A serine at the start of a helix, flanked by an aspartate and a methionine, marked the site recognized on this target, a carrier domain-containing protein from Bowmanella. The binder was a nanobody of 117 residues. Nothing was measured experimentally: every structure and binding effect here was a computational prediction.

Target: MDIQTKLTELLSNVLSRPATDFNADTRLLGEMPDFDSMALMLLLTEVSQSFSLEVQDAGFDSETFYSVATLTDFIKKAKANA

Starting nanobody: QVQLVESGGGLVQPGGSLRLSCAASRSIDGGYSMGWYRQAPGKERESVASHNYDGKTRYADSVKGRFTISRDNAKNTVYLQMNSLKPEDTAVYYCTTFNIETFLLSWGQGTQVTVSS

Modelled complex:
């Protein structure tokens, strides 16, 4: 399963939204009202576990969570540097 | 960095209650969401309860009606009240925080909860 597809599943679970709400261009932080602090906490935990990453060490910020595509790219870079 | 220290774990009989506490090393007033996760031997860590800074809460289906998360911002402390405990609740319970303004994610060291007849 590719990174974006797995990320979409995690987003669907965390936000209680159908997976069809999410594609590469879907905006997240600042666009979805339910993409709040609690959602981010849950999502970062699931990403760390699902991809076996220390996401805190990889250095994320608000730009990381702009869209599904930017978050996918962050995960790809974090995996390559692990 | 926020340091988190959990306490209140222990050994309890099925049907019993425990209250877990998580003390934060600094103020959790602004922007902080708090959560409790647990990990049983051989299993992945799972979300148990979460508390957004605006008061919204979320619970795993397996604990709804039995567990209650709360926080006391004046004491920088988050609580997990666990009632009607079952053997399947046996795990190490971890406190976590996230601040959307600073993007700071922190974890505690965990406290053991054992529910055994």
């Amino acid at each position: 399963m590719d990174i974006q597809t797995k990320l979409t599943e995690l987003l669907s679970n965390v936000l209680s939204r159908p997976a069809t709400d999410f594609n590469a261009d879907t905006r997240l932080l600042g666009e979805m009202p339910d993409f709040d602090s609690m959602a981010l906490m849950l999502l970062l935990t699931e990403v760390s576990q699902s991809f076996s990453l220390e996401v805190q060490d990889a250095g994320f910020d608000s730009e990381t969570f702009y869209s599904v595509a930017t978050l996918t790219d962050f995960i790809k870079k974090a995996k390559a540097n692990a | 960095q926020v340091q988190l220290v959990e306490s209140g774990g222990g050994l309890v009989q099925p049907g019993g209650s425990l209250r877990l506490s998580c003390a934060a090393s600094r103020s959790i007033d602004g922007g902080y969401s708090m959560g409790w996760y647990r990990q049983a031997p051989g299993k992945e860590r799972e979300s148990v309860a979460s508390h957004n800074y605006d008061g919204k809460t979320r619970y795993a289906d397996s604990v709804k009606g039995r567990f209650t998360i709360s926080r006391d911002n004046a004491k920088n402390t988050v609580y997990l009240q666990m009632n009607s405990l079952k053997p399947e609740d046996t795990a190490v319970y971890y406190c976590t925080t996230f601040n959307i303004e600073t993007f700071l994610l922190s974890w505690g060291q965990g406290t053991q909860v054992t529910v055994s007849s």

Numbering runs sequentially along each chain, not by an antibody scheme. In the starting model, the nanobody's CDR1 and CDR2 surrounded the target's Asp36, Ser37 and Met38. CDR3 covered a hydrophobic patch that included the target's Leu40, Met41, Leu44 and Phe60. Each mutant was built on the current lead, the best design up to that point.

## Mutant 1: I100A

Ile100 in CDR3 packed against the target's Asp36, Ser37 and Leu40. Relative to the starting design, I100A did not appreciably alter the predicted association, and it was not kept. Alanine only grazed Ser37 and Leu40, but the binder's Phe103 now reached Leu40, perhaps compensating.

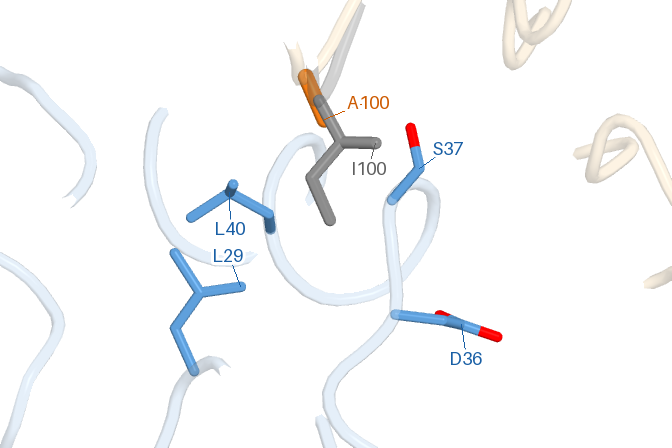
I100A beside target Leu29, Asp36, Ser37 and Leu40, with the old side chain gray, the new one orange and target residues blue. In every panel, a dashed line is a polar contact in that particular model; a bond that most other predictions lack is treated as absent in the text.

## Mutant 2: D29S/M34V/L104E

Binder Asp29 and Leu104 had no steady target contact, while Met34 brushed the target's Met41. This variant showed a loss in computed affinity and was dropped. No reliable pose emerged, and the sparse original contacts did not explain the loss.

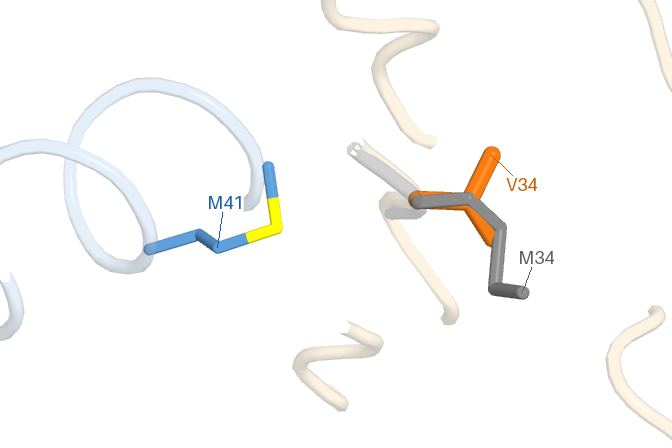
M34V near target Met41, with the variant laid onto the earlier design's pose.

## Mutant 3: S50G/H51I/N52Y

In CDR2, Ser50 rested on the target's Met38 and His51 grazed it. Asn52 packed there too, hydrogen bonding to the Met38 backbone and to target Asp36. In the triple mutant, the modelled interaction was weakened, so the lead stood. The pose was uncertain. Tyrosine may have been too bulky for position 52, but no replacement was tested alone.

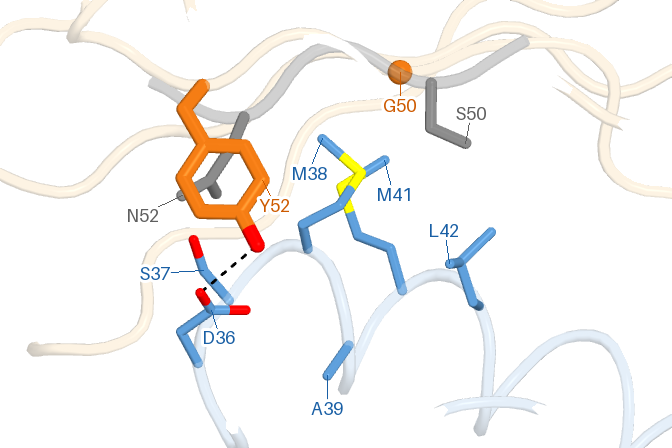
N52Y and S50G near target Asp36, Met38 and Met41.

## Mutant 4: F103W

Phe103 in CDR3 lay against the target's Leu29, Phe60, Asp61, Ser62 and Phe65. The prediction was that F103W left binding about unchanged, and it was not adopted. Tryptophan kept those partners and added Leu40, while the binder's Phe98 lost contact with target Ser37. The larger ring apparently fitted without net benefit.

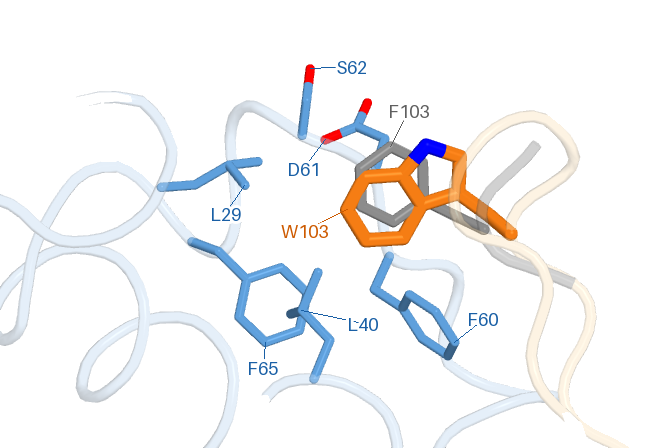
F103W among target Leu29, Leu40, Phe60 and Phe65.

## Mutant 5: K56R/T96L/F103M

Binder Lys56 formed a salt bridge with the target's Asp36, Thr96 packed on its Met41, and Phe103 covered the patch around its Phe60. Judged against the current lead, K56R/T96L/F103M conferred improved predicted binding and became the new lead.

Arg56 kept the salt bridge, Leu96 stayed on Met41, and Met103 exchanged target Leu29 for Leu40. The binder's Arg58 also gained packing on target Val14. Leucine plausibly suited a greasy methionine better than threonine had, although credit belonged to the set as a whole.

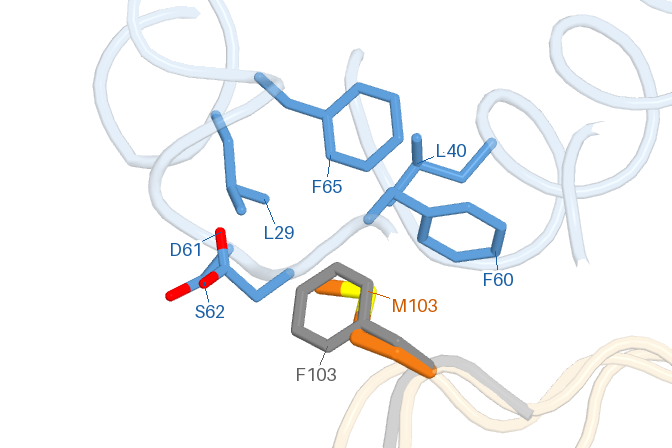
F103M among target Leu29, Leu40, Phe60 and Phe65.

## Mutant 6: F98N

Phe98 in CDR3 packed against the target's Ser37, Leu40, Met41, Leu44 and Phe60, and its backbone hydrogen bonded to Ser37. Applied to the current lead, F98N strongly disfavored predicted binding and was rejected. No dependable pose was found. A small amide was probably a poor substitute for a ring in such nonpolar surroundings.

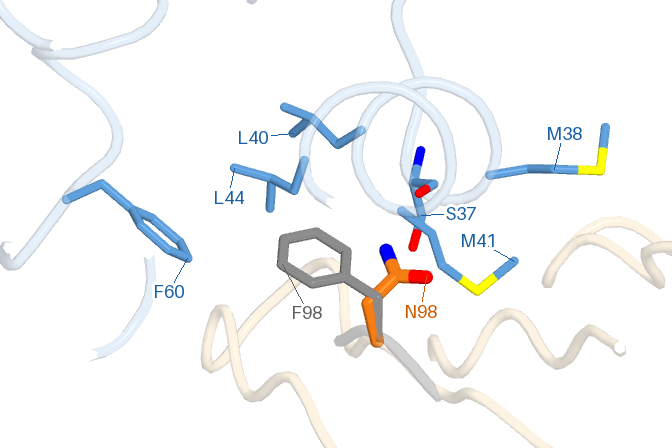
F98N near target Leu40, Met41, Leu44 and Phe60, with the variant laid onto the earlier design's pose.

## Mutant 7: F98L

The same phenylalanine, seated among the target's Leu40, Met41, Leu44 and Phe60, was now replaced with leucine. Relative to the current lead, F98L greatly weakened the computed association, so Phe98 stayed. Again the complex could not be placed with confidence. Hydrophobicity alone seemed insufficient, suggesting that the ring's size and flat shape mattered.

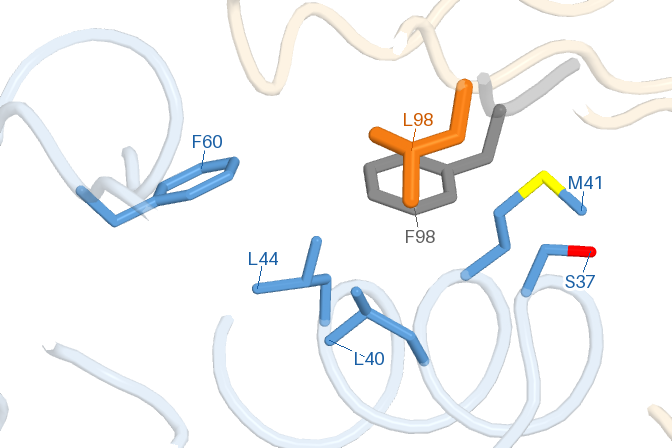
F98L near target Leu40, Met41, Leu44 and Phe60.

## Mutant 8: S33A

Ser33 in CDR1 packed on the target's Ser37, Met38 and Met41, hydrogen bonding to Ser37 and the Met38 backbone. Variant S33A showed a gain in predicted affinity and took over as lead.

Alanine retained the packing without those hydrogen bonds, and the backbone bond to target Ser37 passed from binder Phe98 to Ile100. Burying a hydroxyl costs its bonds to water, so a methyl group may have been the better bargain beside two methionines.

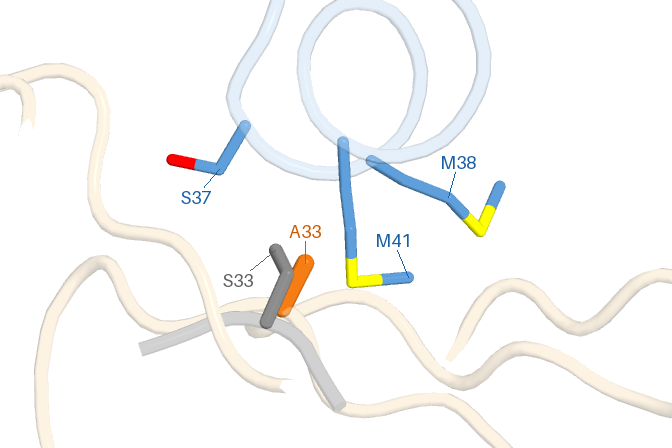
S33A against target Ser37, Met38 and Met41.

## Mutant 9: F98N

With Ala33 in place, binder Phe98 still packed on the target's Ser37, Leu40, Met41, Leu44 and Phe60. In this F98N variant, the modelled interaction was severely weakened, and it was discarded. Asparagine hydrogen bonded to the Ser37 backbone and touched Leu40 and Met41, but no longer reached Leu44 or Phe60. The polar bond evidently could not repay the lost packing.

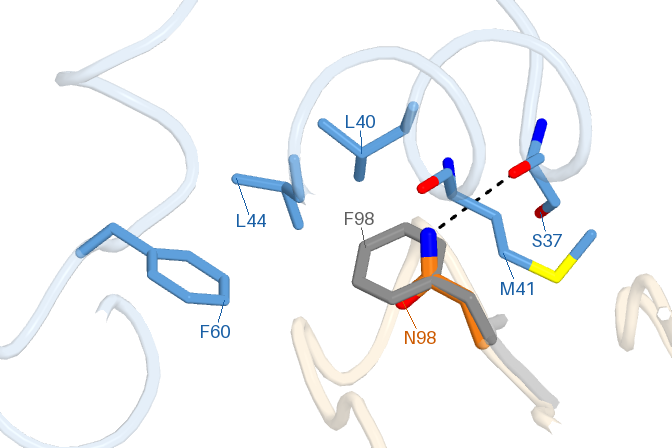
F98N with target Ser37, Leu40, Met41, Leu44 and Phe60.

## Mutant 10: D29A/N52G/R58K

Binder Asp29 had no steady partner, and Asn52 hydrogen bonded to the target's Asp36 and Met38. Arg58 bonded to the backbone of target Asn13 and Val14 and packed on Val14 and Leu42. The expectation from modelling was that this combination left binding much the same, and the lead was retained.

Ala29 remained free, Gly52 only brushed Met38, and Lys58 kept just the bond to Asn13. The hydrogen bonds of Asn52 thus appeared dispensable, at least in this combination.

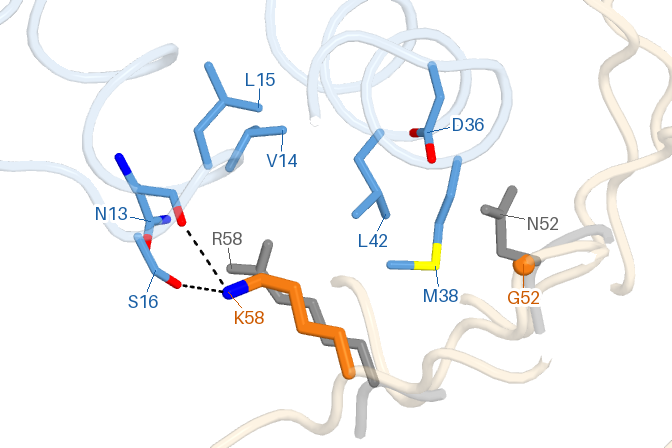
R58K and N52G near target Asn13, Val14, Asp36 and Met38.

## Mutant 11: G35R/Y53N/R58T

Binder Gly35 grazed the target's Met41, Tyr53 leaned on its Ser37, and Arg58 held its Asn13 and Val14 backbone. Judged against the current lead, these replacements conferred sharply diminished predicted binding and were set aside. No trustworthy pose resulted. Arginine may have lacked room at position 35, or threonine may have been too short at 58.

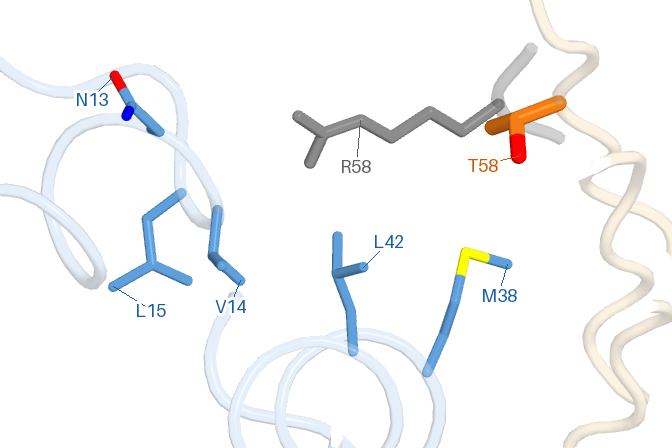
R58T near target Asn13, Val14, Met38 and Leu42.

## Mutant 12: S50Y/Y53N/L105R

Binder Ser50 and Tyr53 packed on target Met38 and Ser37 respectively, while Leu105 lightly touched target Met41 and Gln56. Applied to the current lead, the trio heavily disfavored computed binding and was not kept.

Tyr50 spread over Met38, Met41 and Leu42, Asn53 lost steady contact, and Arg105 met target Phe60. Meanwhile, binder Phe98 lost target Leu44, and Trp107 lost target Thr45. The added bulk may have disturbed the established packing.

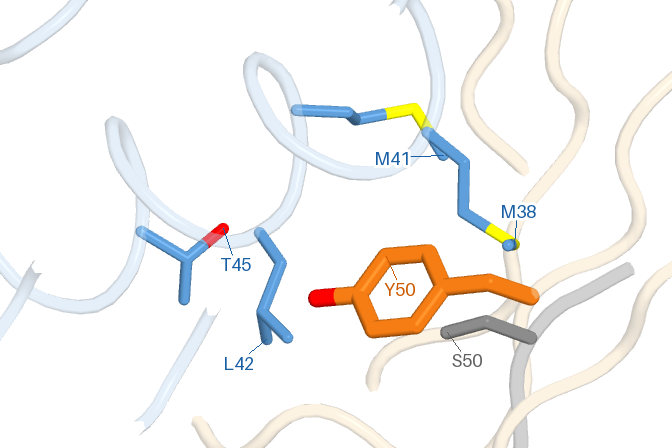
S50Y against target Met38, Met41 and Leu42.

## Mutant 13: L104E

Leu104 in CDR3 had no lasting target contact. Relative to the current lead, L104E did not noticeably change the predicted association and was not carried forward. Glutamate also stayed clear of the target, probably leaving its charge in water.

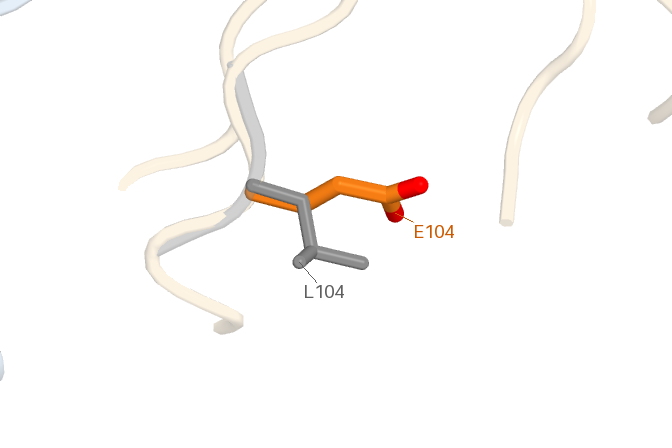
L104E, with no target residue close enough to be drawn.

## Mutant 14: R56G

Arg56 in CDR2 formed a salt bridge with the target's Asp36 and packed on its Met38. Variant R56G showed a loss in modelled affinity, so arginine remained. Glycine scarcely reached Met38, and binder Asn52 lost its bond to the Met38 backbone. Losing the charge pair was the likeliest cause, though glycine may also have loosened the loop.

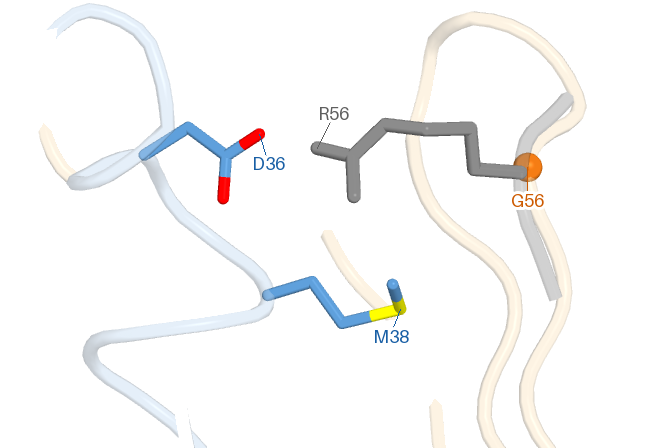
R56G near target Asp36 and Met38.

## Mutant 15: L105D

Binder Leu105 made only glancing contact with the target's Met41 and Gln56. In the L105D variant, the predicted interaction was greatly weakened, and the lead stood. Aspartate gained a hydrogen bond to Gln56, so contacts alone did not explain the result. A carboxylate beside the hydrophobic patch may have been costly to strip of water.

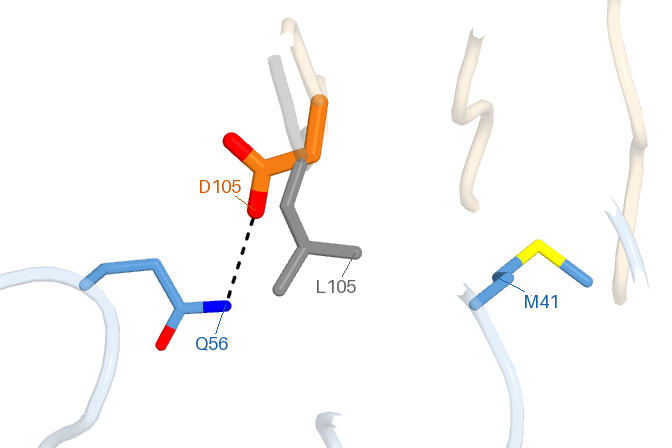
L105D near target Met41 and Gln56.

## Mutant 16: A33V/M34Y/R58F

Binder Ala33 nestled against the target's Ser37, Met38 and Met41, Met34 skimmed Met41, and Arg58 bonded to the target backbone at Asn13 and Val14. The prediction was that A33V/M34Y/R58F weakened binding drastically, and it was dropped. The pose was unresolved. Valine may have crowded position 33, and phenylalanine could not supply arginine's hydrogen bonds, but these effects were not separated.

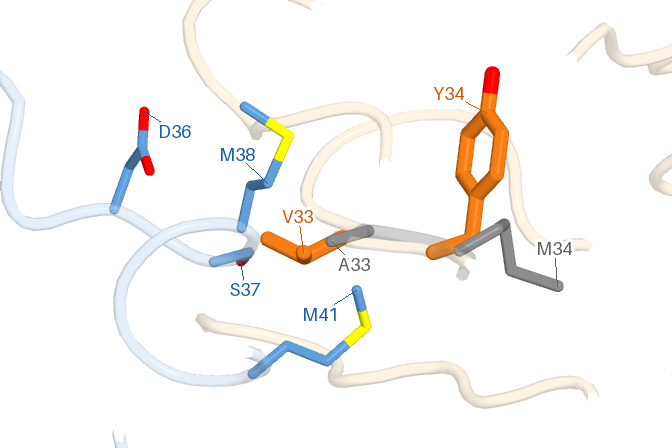
A33V and M34Y near target Ser37, Met38 and Met41, with the variant laid onto the earlier design's pose.

## Mutant 17: L96D

Leu96 in CDR3 rested on the target's Met41. Judged against the current lead, L96D conferred much poorer computed binding and was rejected. No convincing pose was obtained. This position had accommodated threonine and leucine, so a charge pressed against methionine was the probable difficulty.

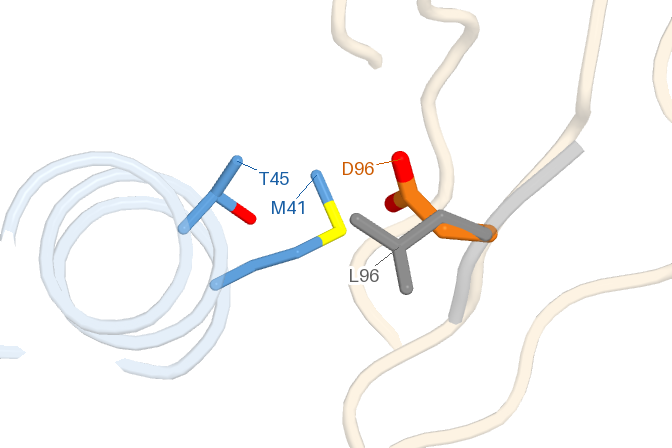
L96D near target Met41 and Thr45, with the variant laid onto the earlier design's pose.

## Mutant 18: Y32I/M34V/Y53D

Binder Tyr32 had no steady partner, Met34 grazed the target's Met41, and Tyr53 packed on its Ser37. Applied to the current lead, Y32I/M34V/Y53D favored predicted binding and was adopted.

Ile32 and Asp53 only brushed Ser37, and Val34 barely reached Met41. Binder Arg58 regained packing on target Met38, while Ile100 lost its backbone bond to Ser37. These shifts did not clearly explain the gain. M34V had also appeared in unfavorable mutant 2, so its own effect remained unknown.

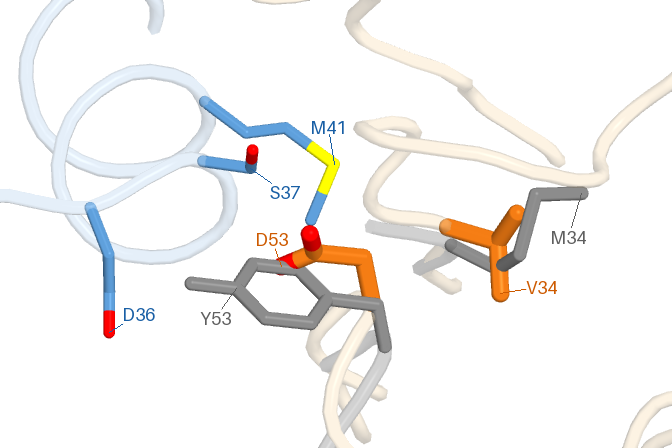
Y53D and M34V near target Asp36, Ser37 and Met41.

## The resulting design

Mutant 18 was the best overall, carrying Y32I/S33A/M34V/Y53D/K56R/T96L/F103M. It was predicted to bind far better than the starting nanobody, with a confidently modelled interface.

Final nanobody: QVQLVESGGGLVQPGGSLRLSCAASRSIDGGIAVGWYRQAPGKERESVASHNDDGRTRYADSVKGRFTISRDNAKNTVYLQMNSLKPEDTAVYYCLTFNIETMLLSWGQGTQVTVSS

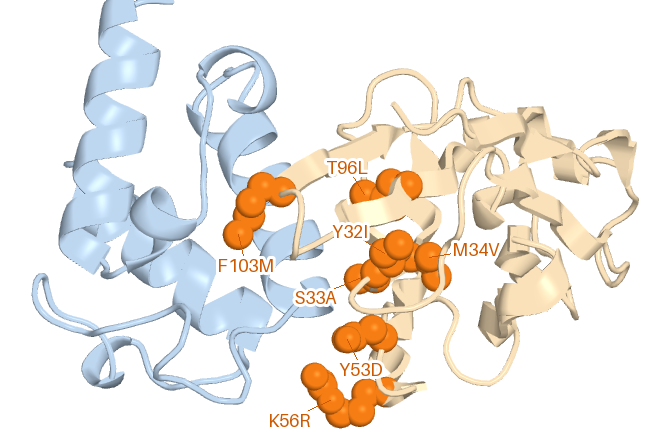
The final complex, with the target pale blue, the binder pale orange and side chains that differ from the start as orange spheres.

## What the target wanted

The predictions favored a hydrophobic center with polar contacts at its rim. Binder position 98 needed its phenylalanine against the target's Leu40, Met41, Leu44 and Phe60. Alanine was preferred to serine at 33, and the best design placed leucine at 96 on target Met41. Position 103 accepted phenylalanine, tryptophan or methionine near target Phe60 and Phe65. At the rim, the models favored a positive side chain at 56 for target Asp36, and were consistent with a long basic one at 58 for the target's Asn13 backbone. Binder positions 100 and 104 were more forgiving.

The changes to avoid, by these predictions, were shrinking Phe98, removing Arg56, and placing aspartate at 96 or 105. Bulky replacements at 33, 35, 50 and 52 were also suspect, though tested only in combinations. Extra hydrogen bonds did not make up for giving up hydrophobic side chains in or beside the central patch.